Designing a minibinder for a bacterial putative acetyltransferase

Target, a putative acetyltransferase: MVIHIIKHAEGAPGLRLLGLGPGLLPSDGLKKLQNLFNRNAFWAKDRDLKSIRKMLANSSGVISIWKNKEIIGFGRVTTDCSYRAVIWDVIVEKQYQGSGIGKLVIAEILKMKKLRQICKIYVMTTNQKDFYLQMGFKLEENQYLMIKE

Starting binder, 93 residues: QEPLPVELENKANQTVTIELEDNRVTVTLSDGSRISVVRASDGKARVKAEPAPKPGLTARRTLAEGEEVEIRTPNRKVTVEVKKRGVRIRISK

Predicted starting complex, target first:
């Protein structure tokens, strides 16, 4: 399978401007990302384009994976570049799930220079525990995840 | 400064990795070759290939609008063309 692995600058401005083929407009990437979320991410449905731009602008690193002109994989990370990082919104287009795309997203995030000195890299998952275990993550046994709403 | 628009055409049937920065794009091929394009403040594009395409030849070119360069990597041909608003990168056998 022939794919393009895109490592975006901070804030992912390239999603607005990247043309994988003639005639791509700056906003095409955001719309395609929105559609990927809506089809595949129960936690990320109905995010409008303004909110997606804000999300990207506040992301320290972004990976997108493309086949032809379509986005088929995505992931982002936030970090203080010194101590901690959190991986968010790892999404793979349904027809490409199980083909290693999610593994590529995680691998490219873990290679980022910004994460080189990070002590702990966190991810929260509802139903993908075994996937992250295979990627070298382990269950946190000594801390609780606390939520304020 | 708007980020450098990039048009990619991949006819080489290989996976490539693309790093996008504000004024730079870097394409890494499966043979390990890296092609980078930087738009300078003078409006020209500076193209660098690593490793150099041939011993003793410069791996660097500066291109004005409408100009292009062809770079032969061990397994592929990469053409970088400077367009009015960005760059076109074409990868072929």
């Amino acid at each position: 399978m022939v794919i393009h692995i895109i490592k975006h600058a901070e804030g992912a401005p390239g999603l607005r401007l990247l043309g994988l083929g003639p005639g791509l407009l700056p906003s095409d990437g955001l719309k395609k990302l929105q559609n990927l979320f809506n089809r595949n991410a129960f936690w990320a449905k109905d995010r409008d384009l303004k909110s997606i731009r804000k999300m990207l602008a506040n992301s320290s690193g972004v990976i997108s994976i493309w086949k032809n002109k379509e986005i088929i994989g995505f992931g982002r990370v936030t970090t203080d570049c010194s101590y901690r990082a959190v991986i968010w919104d790892v999404i793979v287009e349904k027809q490409y799930q199980g083909s290693g795309i999610g593994k590529l997203v995680i691998a490219e995030i873990l290679k980022m220079k910004k994460l080189r000195q990070i002590c702990k890299i966190y991810v929260m998952t509802t139903n993908q525990k075994d996937f992250y275990l295979q990627m070298g993550f382990k269950l946190e046994e000594n801390q609780y995840l606390m939520i304020k709403e | 400064q708007e980020p450098l628009p990039v048009e990619l055409e991949n006819k080489a049937n290989q996976t490539v990795t693309i790093e996008l920065e504000d004024n730079r794009v870097t394409v890494t091929l499966s043979d390990g070759s890296r092609i980078s394009v930087v738009r300078a403040s003078d409006g020209k594009a500076r193209v660098k290939a690593e490793p150099a395409p041939k011993p003793g030849l410069t791996a660097r070119r500066t291109l004005a609008e409408g100009e292009e360069v062809e770079i032969r990597t061990p397994n592929r041909k990469v053409t970088v063309e400077v367009k009015k608003r960005g760059v076109r990168i074409r990868i072929s056998k």

The site centres on the target's N-terminal strand. Binder residues Val16, Ile18 and Leu20 pair with it through backbone hydrogen bonds, while the binder's first strand lies beside the target's Gly19 to Pro22. All structures and binding effects here are computed, not measured. Substitutions always belong to the binder, and each round is compared with the best design so far.

Round 1. Problem: What do Asn13Tyr, Thr17Leu and Ile18Trp do? Asn13 grazes target Val2, Thr17 rests on Ile5 and Lys7, and Ile18 touches His4 and Ile6. Solution: The variant badly underperforms in silico and has no reliable placement on the target. Tryptophan may crowd the paired strands, though no substitution is tested alone.

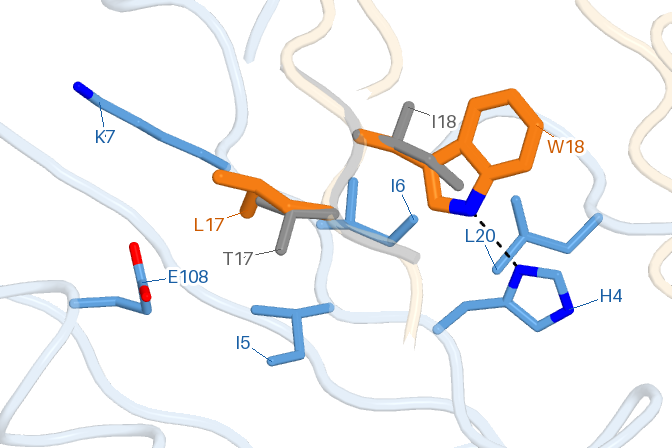
Ile18Trp and Thr17Leu by target His4 to Lys7, with old side chains gray, new ones orange and target residues blue. Throughout, dashed lines are the polar contacts of just the one model drawn; the description keeps to bonds found in a majority of the models.

Round 2. Problem: How do Thr17Pro and Glu21Phe fare? Thr17 meets target Ile5 and Lys7, and Glu21 brushes Ala9. Solution: The pair ranks far lower, leaving the binding position uncertain. Proline lacks a backbone NH and restricts the chain, so it probably distorts the pairing strand.

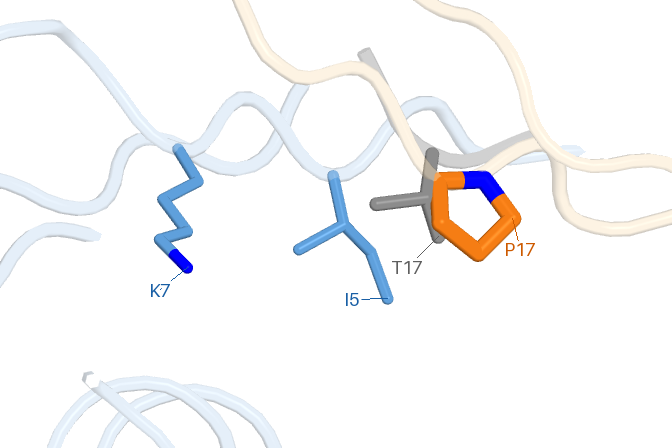
Thr17Pro beside target Ile5 and Lys7.

Round 3. Problem: What follows from Gln1Ser and Pro3Val? Gln1 has no lasting target contact, while Pro3, in the same loop, touches target Pro13 and Leu17. Solution: The design comes out ahead in the prediction, and both substitutions are kept. Ser1 stays free and Val3 retains only Pro13, so the contacts do not explain the gain.

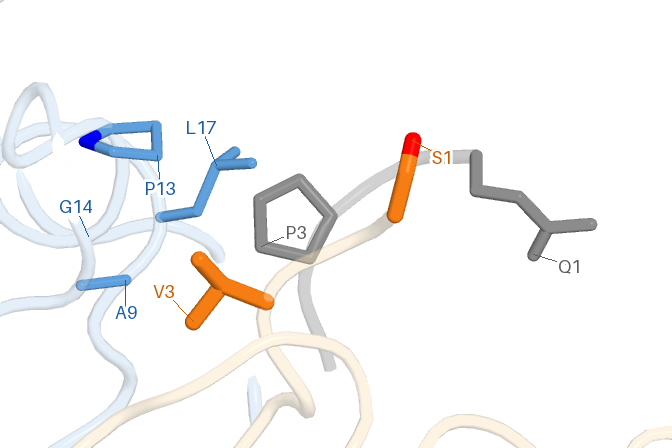
Pro3Val and Gln1Ser, with target Pro13 and Leu17.

Round 4. Problem: What happens with Thr15Trp, Ile18Val and Lys84Ser? Thr15 lies against target Ile3 and Ile5, Ile18 against His4 and Ile6, and Lys84 has no steady partner. Solution: The set is predicted to be severely damaging, and no dependable complex emerges. Tryptophan may be too large for the loop at position 15, but blame cannot be assigned.

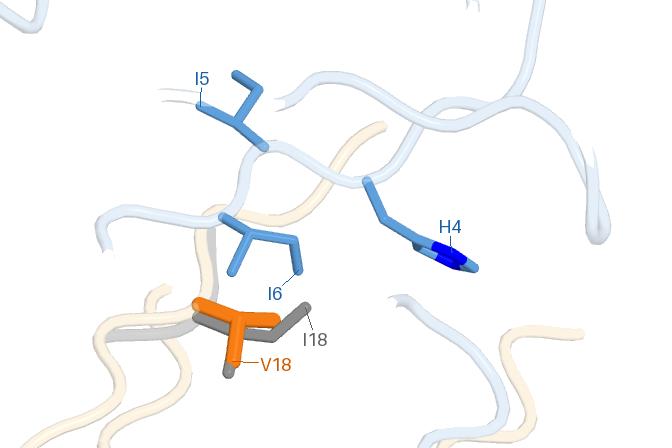
Ile18Val near target His4, Ile5 and Ile6.

Round 5. Problem: What about Val3Met with Thr17Pro? Val3 touches target Pro13, and Thr17 touches Ile5 and Lys7. Solution: This variant falls far behind in the prediction, without a trustworthy placement. Proline at 17 recurs with a different companion, adding to the suspicion that it disrupts the strand.

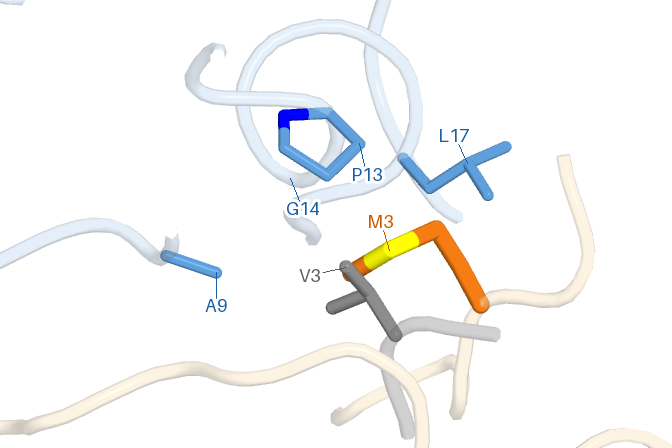
Val3Met near target Pro13 and Leu17.

Round 6. Problem: How do Leu8Trp, Gln14Asn and Val16Thr compare? Leu8 leans on target His4, Gln14 skims Val2 and Ile3, and Val16 bonds to the backbone of Ile3 and Ile5. Solution: They are predicted to weaken binding greatly. Trp8 adds contact with Pro22, Asn14 changes little, and Thr16 keeps its bonds and meets His4. However, the binder shifts and Thr17 loses Ile5, perhaps because the large ring displaces it.

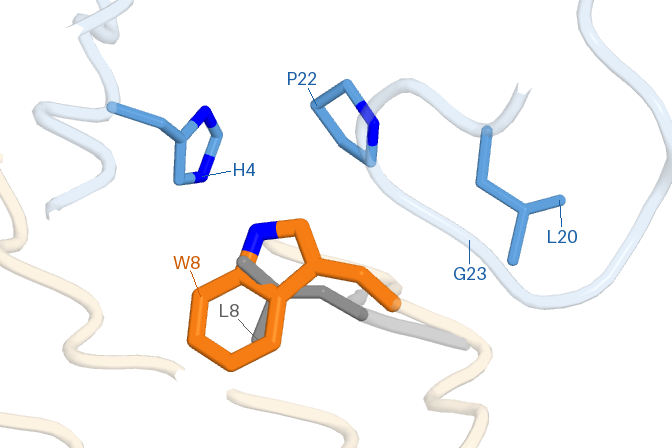
Leu8Trp among target His4, Leu20, Pro22 and Gly23.

Round 7. Problem: What is the effect of Leu8Thr and Glu19Val? Leu8 contacts target His4, and Glu19 lies along Lys7. Solution: The design ranks much lower. Thr8 gains a backbone bond to Gly23, but both it and Ile18 lose His4. Val19 still touches Lys7, now without an opposite charge. Lost charge attraction or added polarity at position 8 could be responsible.

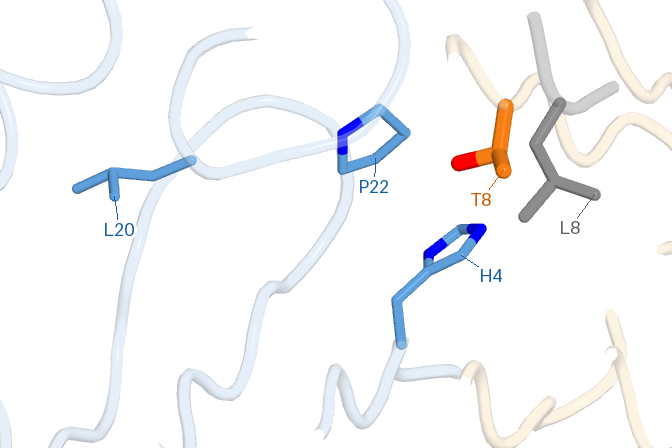
Leu8Thr near target His4, Leu20 and Pro22.

Round 8. Problem: What results from Leu8Trp with Ile18Asp? Both original residues touch target His4, and Ile18 also reaches Ile6. Solution: The combination is predicted to be highly damaging, and its placement is unresolved. Aspartate brings charge into a largely nonpolar contact, a plausible cost on top of the bulk of Trp8.

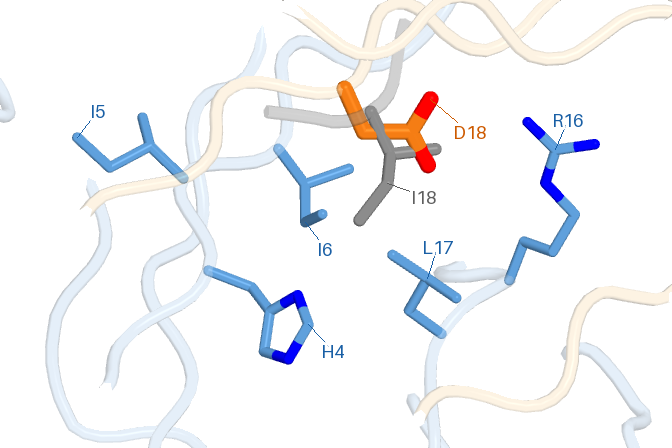
Ile18Asp with target His4, Ile6, Arg16 and Leu17.

Round 9. Problem: What do Val16Ala and Ile18Ala change? Val16 pairs with target Ile3 and Ile5, while Ile18 pairs with Ile5 and Lys7 and touches His4 and Ile6. Solution: The variant underperforms in silico, though less severely than the earlier losses. Ala16 loses the Ile3 bond, and Ala18 keeps its backbone bonds but no side-chain contacts. Pairing apparently survives, with less nonpolar surface to support it.

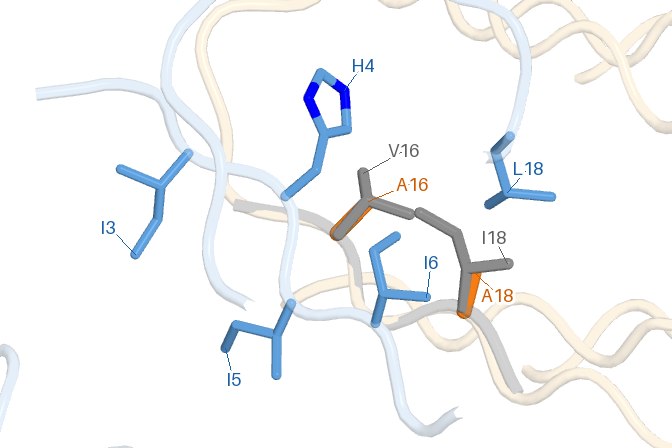
Val16Ala and Ile18Ala along target Ile3 to Ile6.

Round 10. Problem: How do Val3Phe and Glu7Asp perform? Val3 touches target Pro13, and Glu7 lightly skirts the stretch from Gly19 to Leu24. Solution: The pair is predicted to be tolerated, ranking about level, and is not kept. Phe3 adds Gly14, Asp7 only grazes Gly23, and Val16 gains His4. These peripheral positions may simply be permissive.

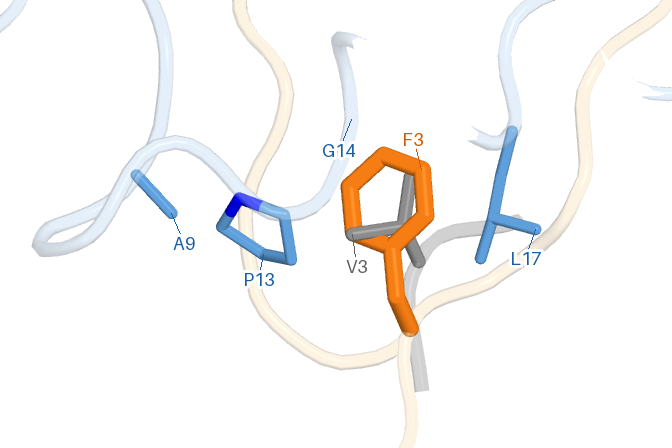
Val3Phe beside target Pro13 and Gly14.

Round 11. Problem: What comes of Asn10Asp and Gln14Ile? Asn10 touches and hydrogen-bonds to target His4, and Gln14 brushes Val2 and Ile3. Solution: The design outperforms the best design so far in silico, and both substitutions carry forward. Asp10 keeps the His4 interactions and Ile14 also grazes that residue, while Val16 gains the His4 contact that Ile18 loses. A carboxylate may be the better partner for histidine, although Ile14 could contribute.

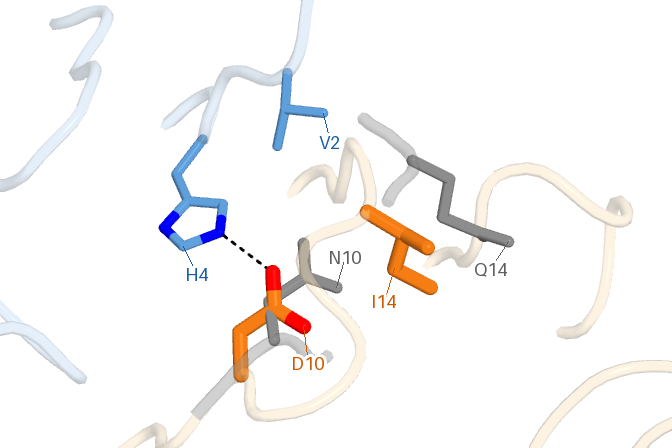
Asn10Asp and Gln14Ile by target Val2 and His4.

Round 12. Problem: How do Glu2Lys, Leu8Val and Leu20Val rank? Glu2 has no steady contact, Leu8 bonds to the backbone of target Gly19, and Leu20 touches Ile6 and pairs with Lys7. Solution: They rank higher, and all are kept. Lys2 stays free, and Val8 bonds to target Leu20 instead. Val20 trades Ile6 for Ala9, to which it also forms a backbone bond. Valine suits strands and may seat them better, but individual contributions are unknown.

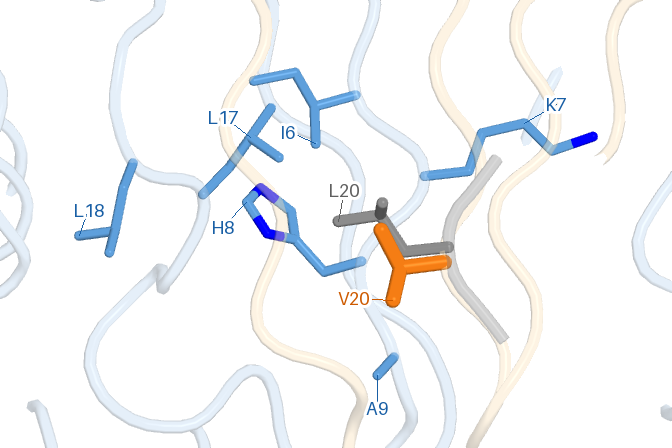
Leu20Val beside target Ile6 to Ala9.

Round 13. Problem: What happens with Asp10Thr, Ile14Trp and Val16Trp? Asp10 and the backbone of Ile14 hydrogen-bond to target His4, while Val16 touches it and pairs with Ile3 and Ile5. Solution: A large loss of binding is predicted, with no credible placement. The substitutions probably crowd His4 while removing its acidic partner.

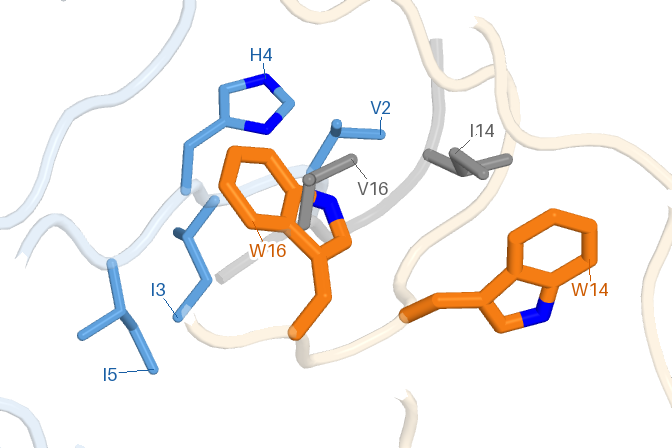
Val16Trp and Ile14Trp along target Val2 to Ile5.

Round 14. Problem: What do Val38Glu and Arg72Glu do? Both positions lie in strands without steady target contact. Solution: The pair is predicted to be advantageous and is kept. Neither glutamate reaches the target and Val20 loses its side-chain contact with Ala9, so contacts offer no explanation. Added negative charge might suit this lysine-rich target.

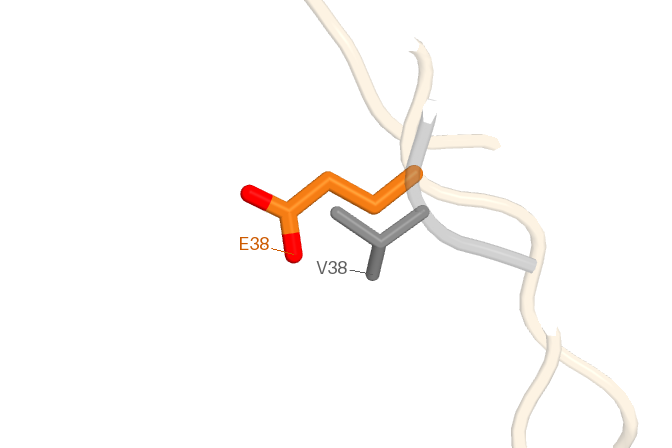
Val38Glu, with no target residue close enough to draw.

Round 15. Problem: How do Leu4Val and Thr17Ile fare? Leu4 has no lasting partner, and Thr17 rests on target Ile5 and Lys7. Solution: The ranking is essentially unchanged, so neither is kept. Val4 stays free and Ile17 makes the same contacts, suggesting that either branched, strand-friendly side chain serves at 17.

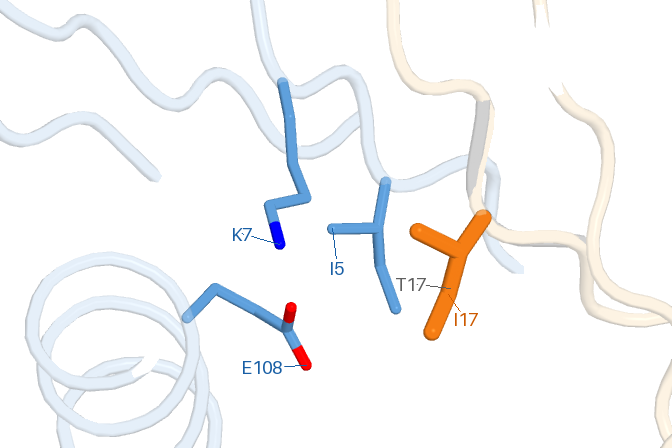
Thr17Ile with target Ile5, Lys7 and Glu108.

The overall best design comes from round 14. It ranks far above the start and has a confidently predicted interface, carrying Gln1Ser, Glu2Lys, Pro3Val, Leu8Val, Asn10Asp, Gln14Ile, Leu20Val, Val38Glu and Arg72Glu.

Final binder: SKVLPVEVEDKANITVTIEVEDNRVTVTLSDGSRISVERASDGKARVKAEPAPKPGLTARRTLAEGEEVEIETPNRKVTVEVKKRGVRIRISK

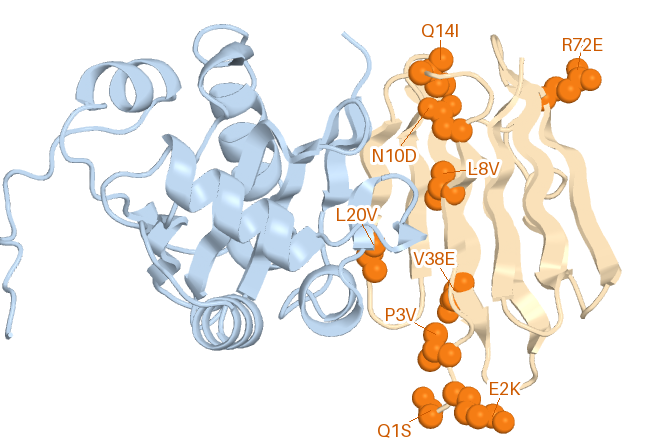
The final complex, with the target pale blue, the binder pale orange and side chains that differ from the start as orange spheres.

The predictions favor a binder that extends the target's sheet, with Val16, Ile18 and Val20 bonding to the backbone of target Ile3, Ile5, Lys7 and Ala9. These binder positions suit branched, nonpolar side chains, which also cover target His4, His8 and Leu24. Alongside them, the favored design has compact Thr15 on target Ile3, threonine or isoleucine at 17 over Ile5 and Lys7, and acidic Glu19 beside Lys7. Asp10 supplies a hydrogen bond to target His4, Val8 bonds to Gly23, and Glu7 and Val25 rest on target Leu25 and Leu24, respectively. Binder Arg24 remains near target Lys113, a possible repulsion that no round tests.

The predictions disfavor variants with proline at 17, tryptophan at 8 or around the pairing strand, aspartate at 18, or alanine at both 16 and 18. Because every round combines substitutions, each of these single-position preferences is an inference.